# Side-chain swaps in a nanobody against a Bacteroidota zinc ribbon protein

The target was a zinc ribbon domain-containing protein from Bacteroidota, and the sequence used may represent one domain of it.

Target sequence: MDKETAKYLVTYFFRLLPDEEKLAWKHHSSLLKLESNDNPKAMEVYKRKGWITDEKKILDLLIEGYDKFEERTAEKILKKYPDKIFLNNCPNCNKLARTPYAKQCRFCGCDWH

Starting nanobody sequence: QVQLVESGGGLVQAGGSLRLSCAASGFTSRIYAMAWFRRAPGKEREFVAAIFTIDDVTFYTDSVKGRFTISRDHAKNTVSLQMNSLRPEDTAVYYCATRGVRDSYLYWGQGTRVTVSA

Predicted starting complex, target first:
Amino acid sequence: MDKETAKYLVTYFFRLLPDEEKLAWKHHSSLLKLESNDNPKAMEVYKRKGWITDEKKILDLLIEGYDKFEERTAEKILKKYPDKIFLNNCPNCNKLARTPYAKQCRFCGCDWH
Amino acid sequence: QVQLVESGGGLVQAGGSLRLSCAASGFTSRIYAMAWFRRAPGKEREFVAAIFTIDDVTFYTDSVKGRFTISRDHAKNTVSLQMNSLRPEDTAVYYCATRGVRDSYLYWGQGTRVTVSA
């Protein structure tokens, strides 16, 4: 699965992720937010809210990096819930739109609403 | 530029010990995780051990638990792998891998060879 399709699935079909994968996603995204946060207590707050974790079961999902996590997770939900997933492919060029809601292809200009 | 430099590999008899070291440089953001992988002849690269830097949470593949210890130097972006009770099946090229928080992929070192003779 390519990186753009994996990101599309995890982003717009997040509700289909198993709970542990949701927490791994939140842990990663919270670390990114902390990189630009100057508050020295922000880490403690994120841990108290459960956005950053030390739980081995969650961290295990991230051992090989976020890209591998995203790809595996996207494949898992596509296999398990094919009838709940909408891949918004352009009917003209068959390339995946940026969102499930797009009505015009960013590549060829085809309109399909 | 990100650089990972492994050291400490060599030839050792079964039952012996080695300590691998990896120095990471060139990162401009917090290092998120540091890890060791290995590739034995004719096999795919496999996970050995990892340490997540926030609370030093460690992971080990089952075949090395109790024999290998991963650690890091909090001040120097250095990760180490203490390998005790080495077995011939531990023979492999050992790779350091690491990632900054903003990176979606692992950076890899060139590897250091470990040979365990009977």

The site was largely helical. Target Leu31, Leu32 and Met43 formed one hydrophobic patch, and Leu59, Leu62 and Ile63 another, accompanied by charged residues such as Glu35, Lys47 and Asp54. The nanobody engaged this surface through its three complementarity-determining regions (CDRs) and framework Phe47. Numbering is sequential along each chain and follows no antibody scheme.

All structures and effects, whether gains, losses or ties, were computed rather than measured. Each round applied one or more swaps to the current lead, the best design up to that point.

## Round 1: p.Val57Ile

The CDR2 swap p.Val57Ile left the modelled interaction essentially unchanged. Isoleucine, like valine, rested against target Asp54, Lys56 and Leu59, so its extra carbon reached no new partner. The starting design remained the current lead.

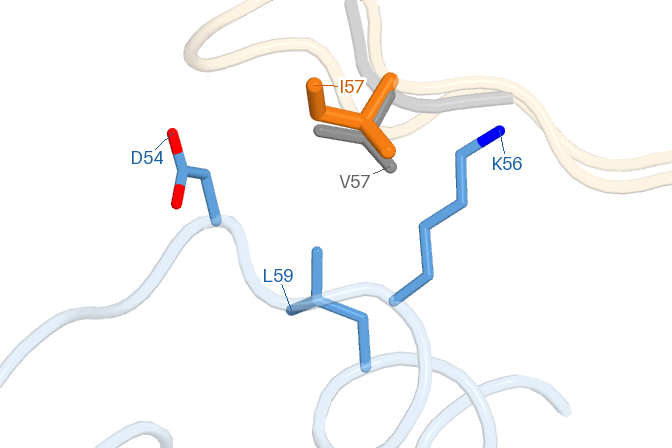
The p.Val57Ile swap, with the old side chain in gray, the new one in orange and target Asp54, Lys56 and Leu59 in blue. Dashes in these pictures mark polar contacts in a single prediction; only those that persist from model to model count as bonds in the text.

## Round 2: p.Val57Ser

At the same position, p.Val57Ser was predicted to impair binding severely and was discarded. The variant could not be placed reliably on the target. Serine is smaller and more polar than valine, and probably could not replace its packing against target Leu59 and Lys56.

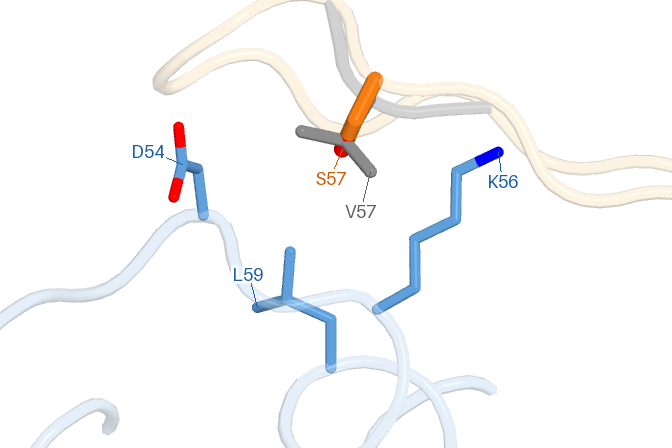
The p.Val57Ser variant laid onto the earlier design's pose, beside target Asp54, Lys56 and Leu59.

## Round 3: p.Phe52Met and p.Ser104Arg

With p.Phe52Met in CDR2 and p.Ser104Arg in CDR3, the modelled interaction became much weaker, and neither was kept. Binder Phe52 had covered target Leu59, Leu62 and Ile63, while Ser104 had shared a main-chain hydrogen bond with target Asp67. No dependable arrangement emerged for the variant. The lost aromatic ring, the added positive charge or both could have been responsible.

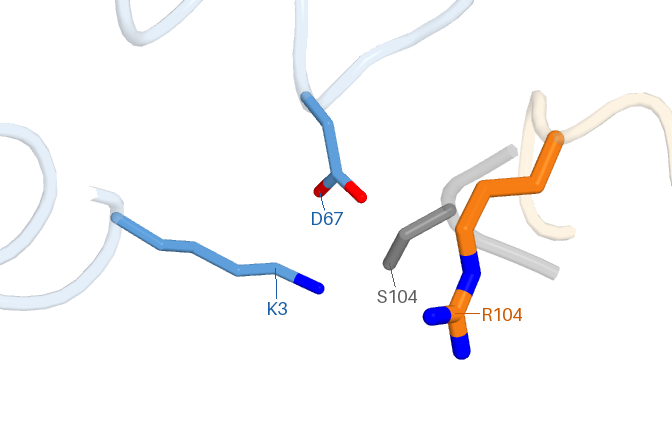
The p.Ser104Arg swap near target Lys3 and Asp67.

## Round 4: p.Ile54Asn and p.Leu106Gln

Combining p.Ile54Asn in CDR2 with p.Leu106Gln in CDR3 was predicted to impair binding, so the current lead stood. Binder Ile54 had lain against target Leu31 and Met43, and binder Leu106 against target Glu64. The new contacts were uncertain. Exchanging hydrocarbon side chains for polar amides plausibly cost packing, although the two effects could not be separated.

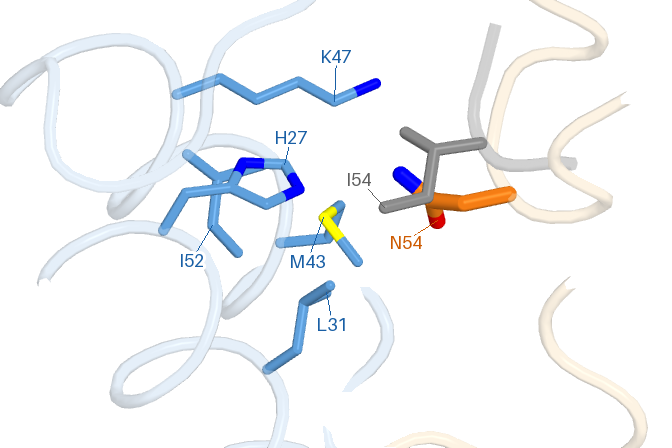
The p.Ile54Asn swap among target His27, Leu31, Met43, Lys47 and Ile52.

## Round 5: p.Ala33Leu and p.Ser104Gly

With p.Ala33Leu in CDR1 and p.Ser104Gly in CDR3, the modelled interaction became stronger. Binder Ala33 had made no consistent contact, whereas leucine reached target Ile63. Binder Gly104 kept the main-chain hydrogen bond to target Asp67 and added one to Tyr66. Fuller hydrophobic coverage and a more adaptable backbone were both plausible contributors. Both swaps were carried forward in the new current lead.

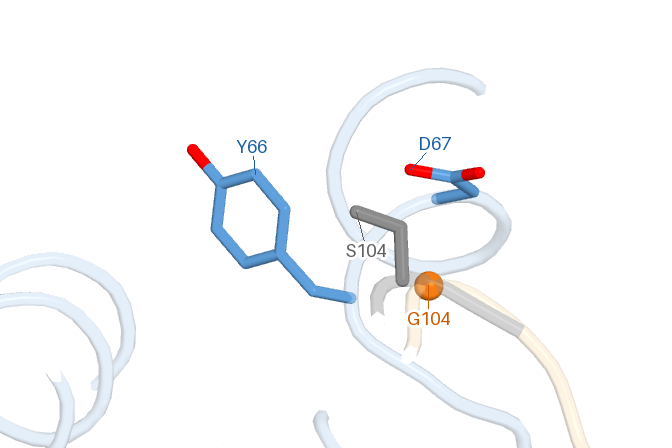
The p.Ser104Gly swap beside target Tyr66 and Asp67.

## Round 6: p.Arg30Thr and p.Thr58Val

Together, p.Arg30Thr in CDR1 and p.Thr58Val in CDR2 had little effect on predicted binding and were not adopted. The salt bridge from binder Arg30 to target Glu35 gave way to hydrogen bonds from the threonine side chain and backbone, which may have compensated. Binder residue 58 bonded to target Lys56 through its backbone, and valine preserved that contact.

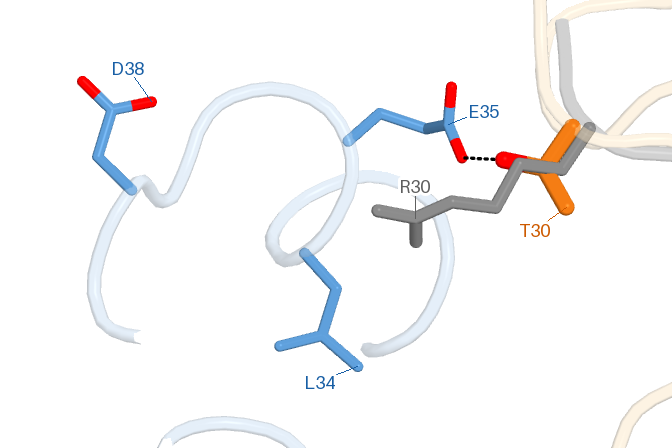
The p.Arg30Thr swap with target Leu34, Glu35 and Asp38.

## Round 7: p.Gly104Asp

After p.Gly104Asp, the modelled interaction was about as strong as before. Aspartate retained the main-chain bonds to target Tyr66 and Asp67 and formed a salt bridge with target Lys3. Meanwhile, binder Arg99 lost its hydrogen bond to the target Leu62 backbone and its contact with Gly65, possibly offsetting the gain. Glycine was retained.

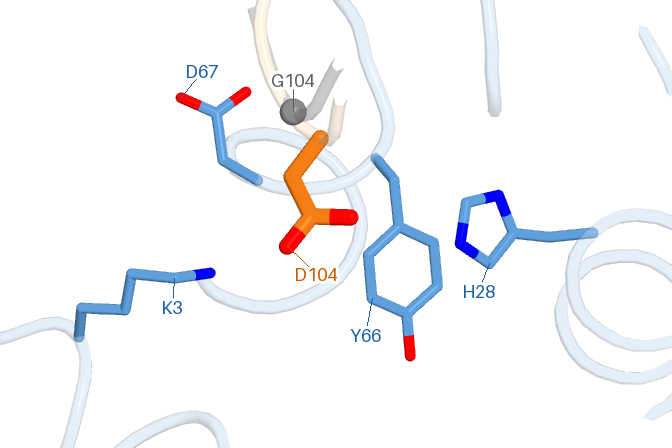
The p.Gly104Asp swap with target Lys3, His28, Tyr66 and Asp67.

## Round 8: p.Gly104Thr

The swap p.Gly104Thr was predicted to be roughly neutral, leaving the current lead in place. Threonine preserved the main-chain bonds and also leaned against target Tyr66. Binder Arg99 traded its contacts with target Leu62 and Gly65 for a hydrogen bond to His28, a rearrangement with no evident net benefit.

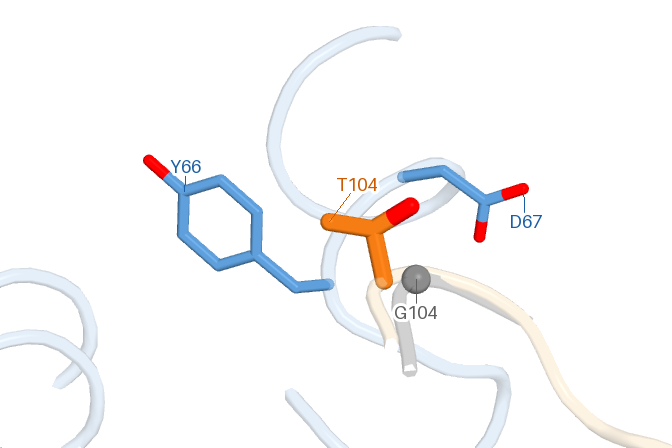
The p.Gly104Thr swap next to target Tyr66 and Asp67.

## Round 9: p.Arg30Leu and p.Gly104Lys

Pairing p.Arg30Leu with p.Gly104Lys made the modelled interaction far weaker, and both were dropped. Binder Leu30 held target Glu35 only through a backbone hydrogen bond. Binder Lys104 lost the main-chain bonds to target Tyr66 and Asp67, merely grazing those residues. Repulsion from target Lys3 might have disfavored lysine here, as it might have arginine in round 3, but neither was tested alone.

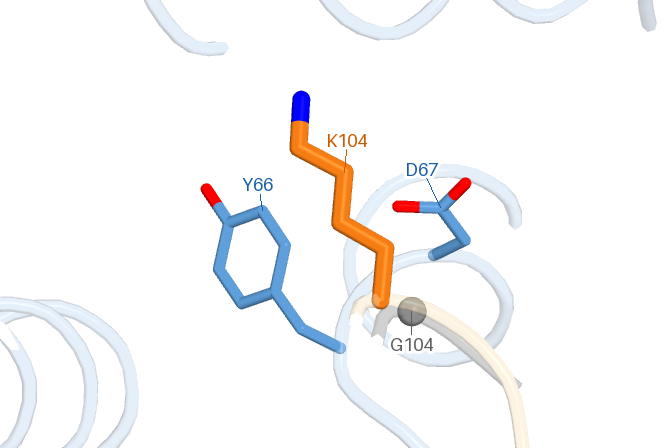
The p.Gly104Lys swap alongside target Tyr66 and Asp67.

## Round 10: p.Arg30Ser

On its own, p.Arg30Ser made no appreciable difference to predicted binding. Like threonine, serine replaced the salt bridge to target Glu35 with side-chain and backbone hydrogen bonds. This suggested that a small polar residue sufficed at binder position 30, although the current lead kept arginine.

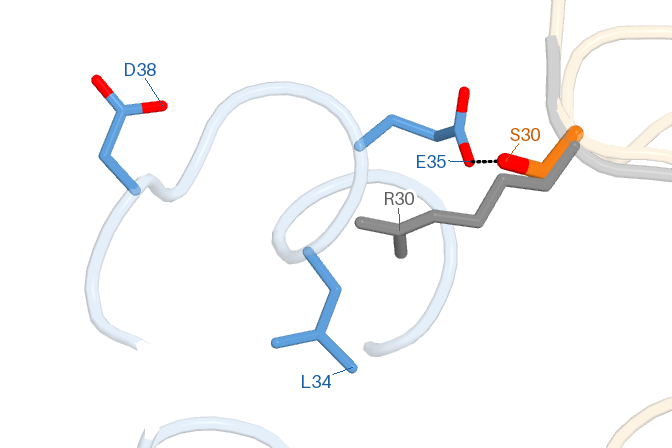
The p.Arg30Ser swap near target Leu34, Glu35 and Asp38.

## Round 11: p.Gly104Leu

Introducing p.Gly104Leu left the modelled interaction at a similar strength, and the swap was not retained. The main-chain bonds to target Tyr66 and Asp67 persisted. Binder Phe37 gained contact with target Glu64, while binder Arg99 let go of target Leu62 and Gly65. The similar results for glycine, aspartate, threonine and leucine implied that position 104 worked chiefly through its backbone.

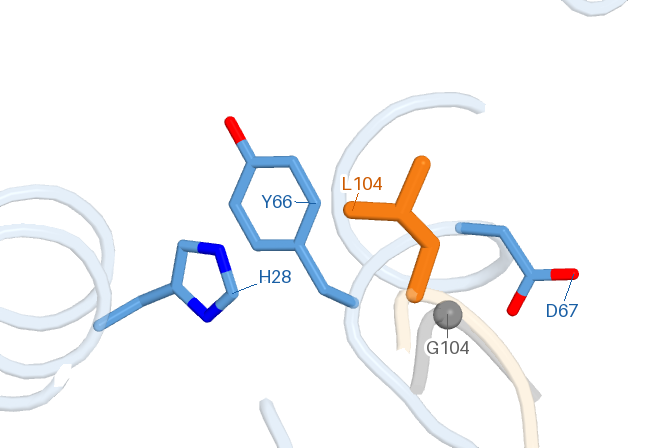
The p.Gly104Leu swap with target His28, Tyr66 and Asp67.

## Round 12: p.Arg30Ser and p.Asp55Leu

The combination of p.Arg30Ser and the CDR2 swap p.Asp55Leu was predicted to impair binding greatly and was rejected. Binder Ser30 behaved as it had in round 10, which pointed to position 55. There, aspartate had formed a salt bridge with target Lys47 despite lying near the like-charged target Asp54. Leucine touched both residues but could pair with neither, and binder Tyr32 also lost its hydrogen bond to target His27. A bulky hydrophobic group probably suited these charged surroundings poorly.

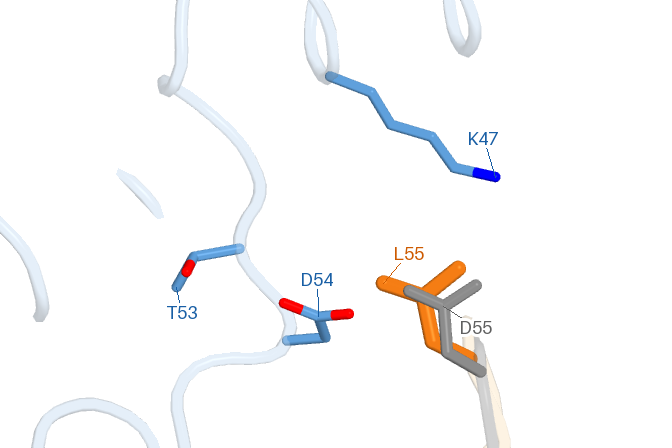
The p.Asp55Leu swap beside target Lys47, Thr53 and Asp54.

## Round 13: p.Phe52Val and p.Val57Tyr

When p.Phe52Val and p.Val57Tyr were made together in CDR2, the modelled interaction weakened sharply, and the current lead was kept. Both original side chains had contacted target Leu59 and its neighbors, but the variant's position on the target was unresolved. Adding a ring at binder position 57 evidently did not make up for removing one at 52.

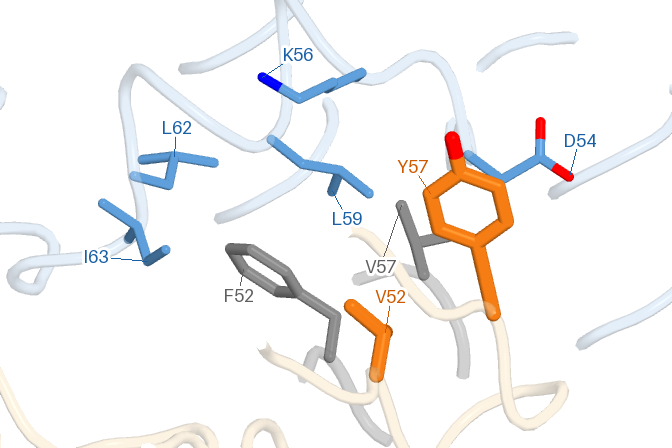
The p.Phe52Val and p.Val57Tyr swaps with target Asp54, Lys56, Leu59, Leu62 and Ile63.

## Round 14: p.Val57Thr

The single swap p.Val57Thr was predicted to impair binding markedly and was set aside. No trustworthy placement was obtained. Threonine resembles valine in shape but carries a hydroxyl in place of a methyl group. Given the serine and isoleucine results, the contact with target Asp54, Lys56 and Leu59 appeared to favor a nonpolar side chain.

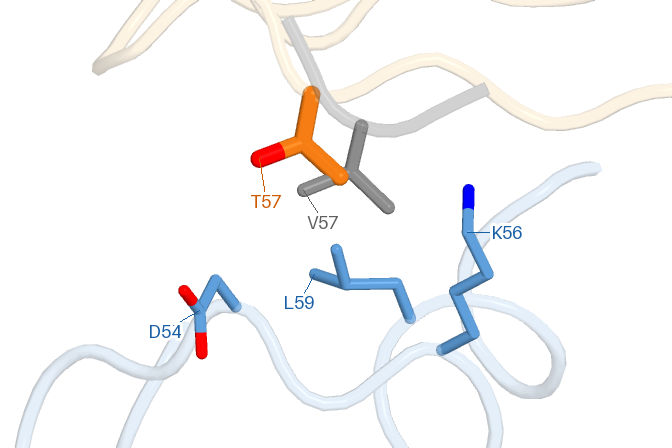
The p.Val57Thr swap near target Asp54, Lys56 and Leu59.

## Round 15: p.Phe52Val

Tested alone, p.Phe52Val made the modelled interaction much weaker and was not kept. The new contacts could not be assigned, but valine was presumably too short to span target Leu59, Leu62 and Ile63 as phenylalanine had. This swap could account for round 13 by itself, leaving the effect of binder Tyr57 unknown.

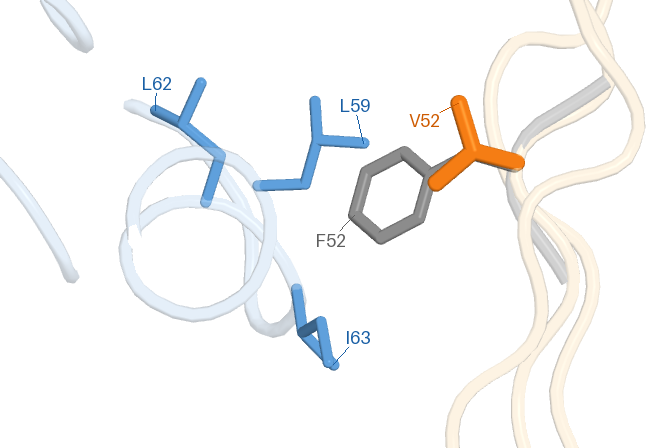
The p.Phe52Val swap beside target Leu59, Leu62 and Ile63.

## Round 16: p.Arg102Tyr

In CDR3, p.Arg102Tyr was predicted to impair binding substantially, so arginine stayed. Binder Arg102 had lain against target Glu35, and the variant had no well-defined bound arrangement. A flexible, positive side chain may have suited that acidic neighbor better than a rigid, neutral ring.

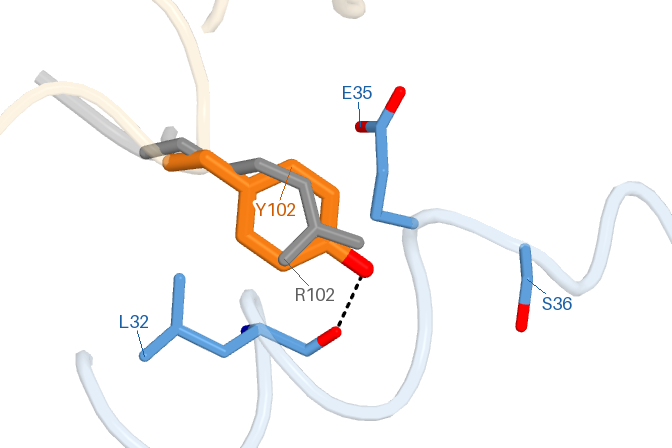
The p.Arg102Tyr swap with target Leu32, Glu35 and Ser36.

## Round 17: p.Asp55Gly and p.Val57Thr

With p.Asp55Gly and p.Val57Thr, the modelled interaction became weaker, and neither swap advanced. Binder Gly55 lost the salt bridge to target Lys47 and scarcely reached target Asp54. Binder Thr57 hydrogen-bonded to that aspartate's backbone and still met target Lys56 and Leu59. The loss was smaller than with p.Val57Thr alone, perhaps because glycine let the loop accommodate the hydroxyl. The missing salt bridge therefore may not have been the whole explanation in round 12.

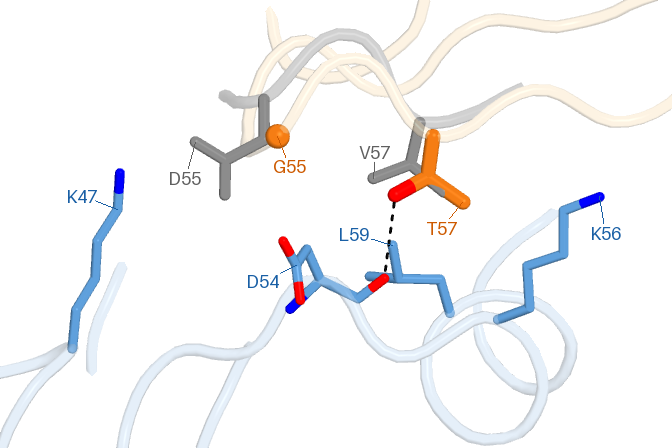
The p.Asp55Gly and p.Val57Thr swaps among target Lys47, Asp54, Lys56 and Leu59.

## Round 18: p.Tyr32Trp and p.Phe52Trp

Together, p.Tyr32Trp in CDR1 and p.Phe52Trp in CDR2 were predicted to impair binding heavily and were discarded. Binder Trp32 kept contact with target Leu31, lost the hydrogen bond to His27, reached Leu34 and Met43, and bonded to Glu35. Binder Trp52 covered the same residues as phenylalanine. However, binder Arg30 lost its salt bridge, and binder Arg99 its contacts with target Leu62 and Gly65. The larger rings may have displaced neighboring interactions, although neither could be singled out.

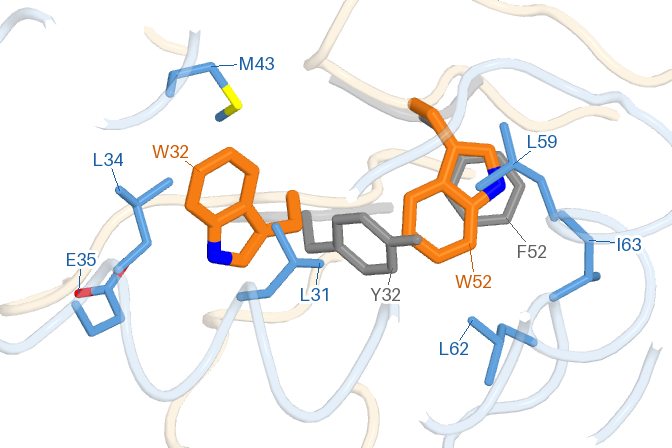
The p.Tyr32Trp and p.Phe52Trp swaps with target Leu31, Leu34, Glu35, Met43, Leu59, Leu62 and Ile63.

## Round 19: p.Arg99Gln

After the CDR3 swap p.Arg99Gln, the modelled interaction became much stronger, and this variant became the current lead. Arginine had hydrogen-bonded to the target Leu62 backbone and touched Gly65, whereas glutamine bonded to the target Tyr66 backbone. Binder Tyr32 gave up its bond to target His27 and settled against target His28, which also gained a hydrogen bond with the binder Val101 backbone. Binder Leu106 now reached target Gly65. The shorter, uncharged side chain probably allowed the loops to seat more closely.

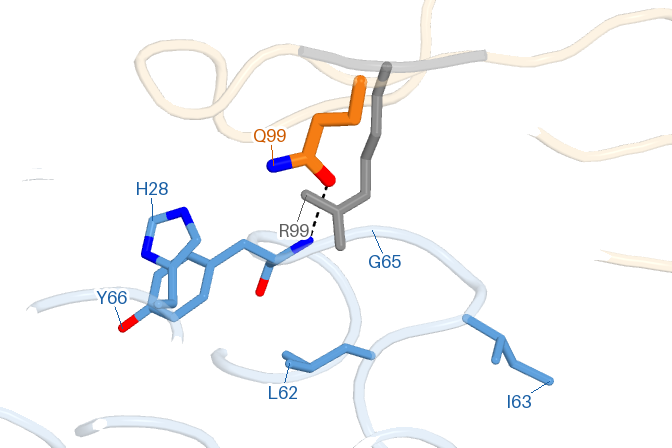
The p.Arg99Gln swap among target His28, Leu62, Ile63, Gly65 and Tyr66.

## The resulting design and the target's preferences

The best design overall carried p.Ala33Leu, p.Arg99Gln and p.Ser104Gly. It was predicted to bind far better than the starting nanobody, with a confidently modelled interface.

Final nanobody sequence: QVQLVESGGGLVQAGGSLRLSCAASGFTSRIYLMAWFRRAPGKEREFVAAIFTIDDVTFYTDSVKGRFTISRDHAKNTVSLQMNSLRPEDTAVYYCATQGVRDGYLYWGQGTRVTVSA

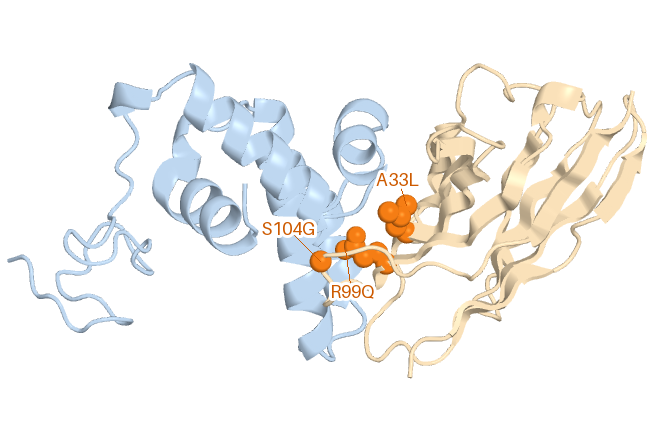
The whole final complex, with the target in pale blue, the binder in pale orange and side chains that differ from the start as orange spheres.

The predictions favored hydrophobic coverage of the target patch around Leu59, Leu62 and Ile63, supplied by binder Leu33, Phe47, Phe52, Val57 and Phe59. Single swaps supported phenylalanine at 52 and valine or isoleucine at 57, while leucine at 33 was never tested separately. Binder Tyr32, Ile54 and Val101 covered the patch around target Leu31, although their individual contributions were not isolated.

Among the binder's polar contacts, the predictions favored glutamine over arginine at 99, a backbone at 104 able to pair with target Tyr66 and Asp67, aspartate at 55 facing target Lys47, and arginine at 102 beside target Glu35. Binder position 30 accepted arginine, serine or threonine.

The models argued against small polar residues at binder position 57, valine at 52, leucine at 55 and tyrosine at 102. More tentatively, because the evidence came from paired swaps, they disfavored positive charge at 104, amides at 54 and 106, and tryptophans at 32 and 52.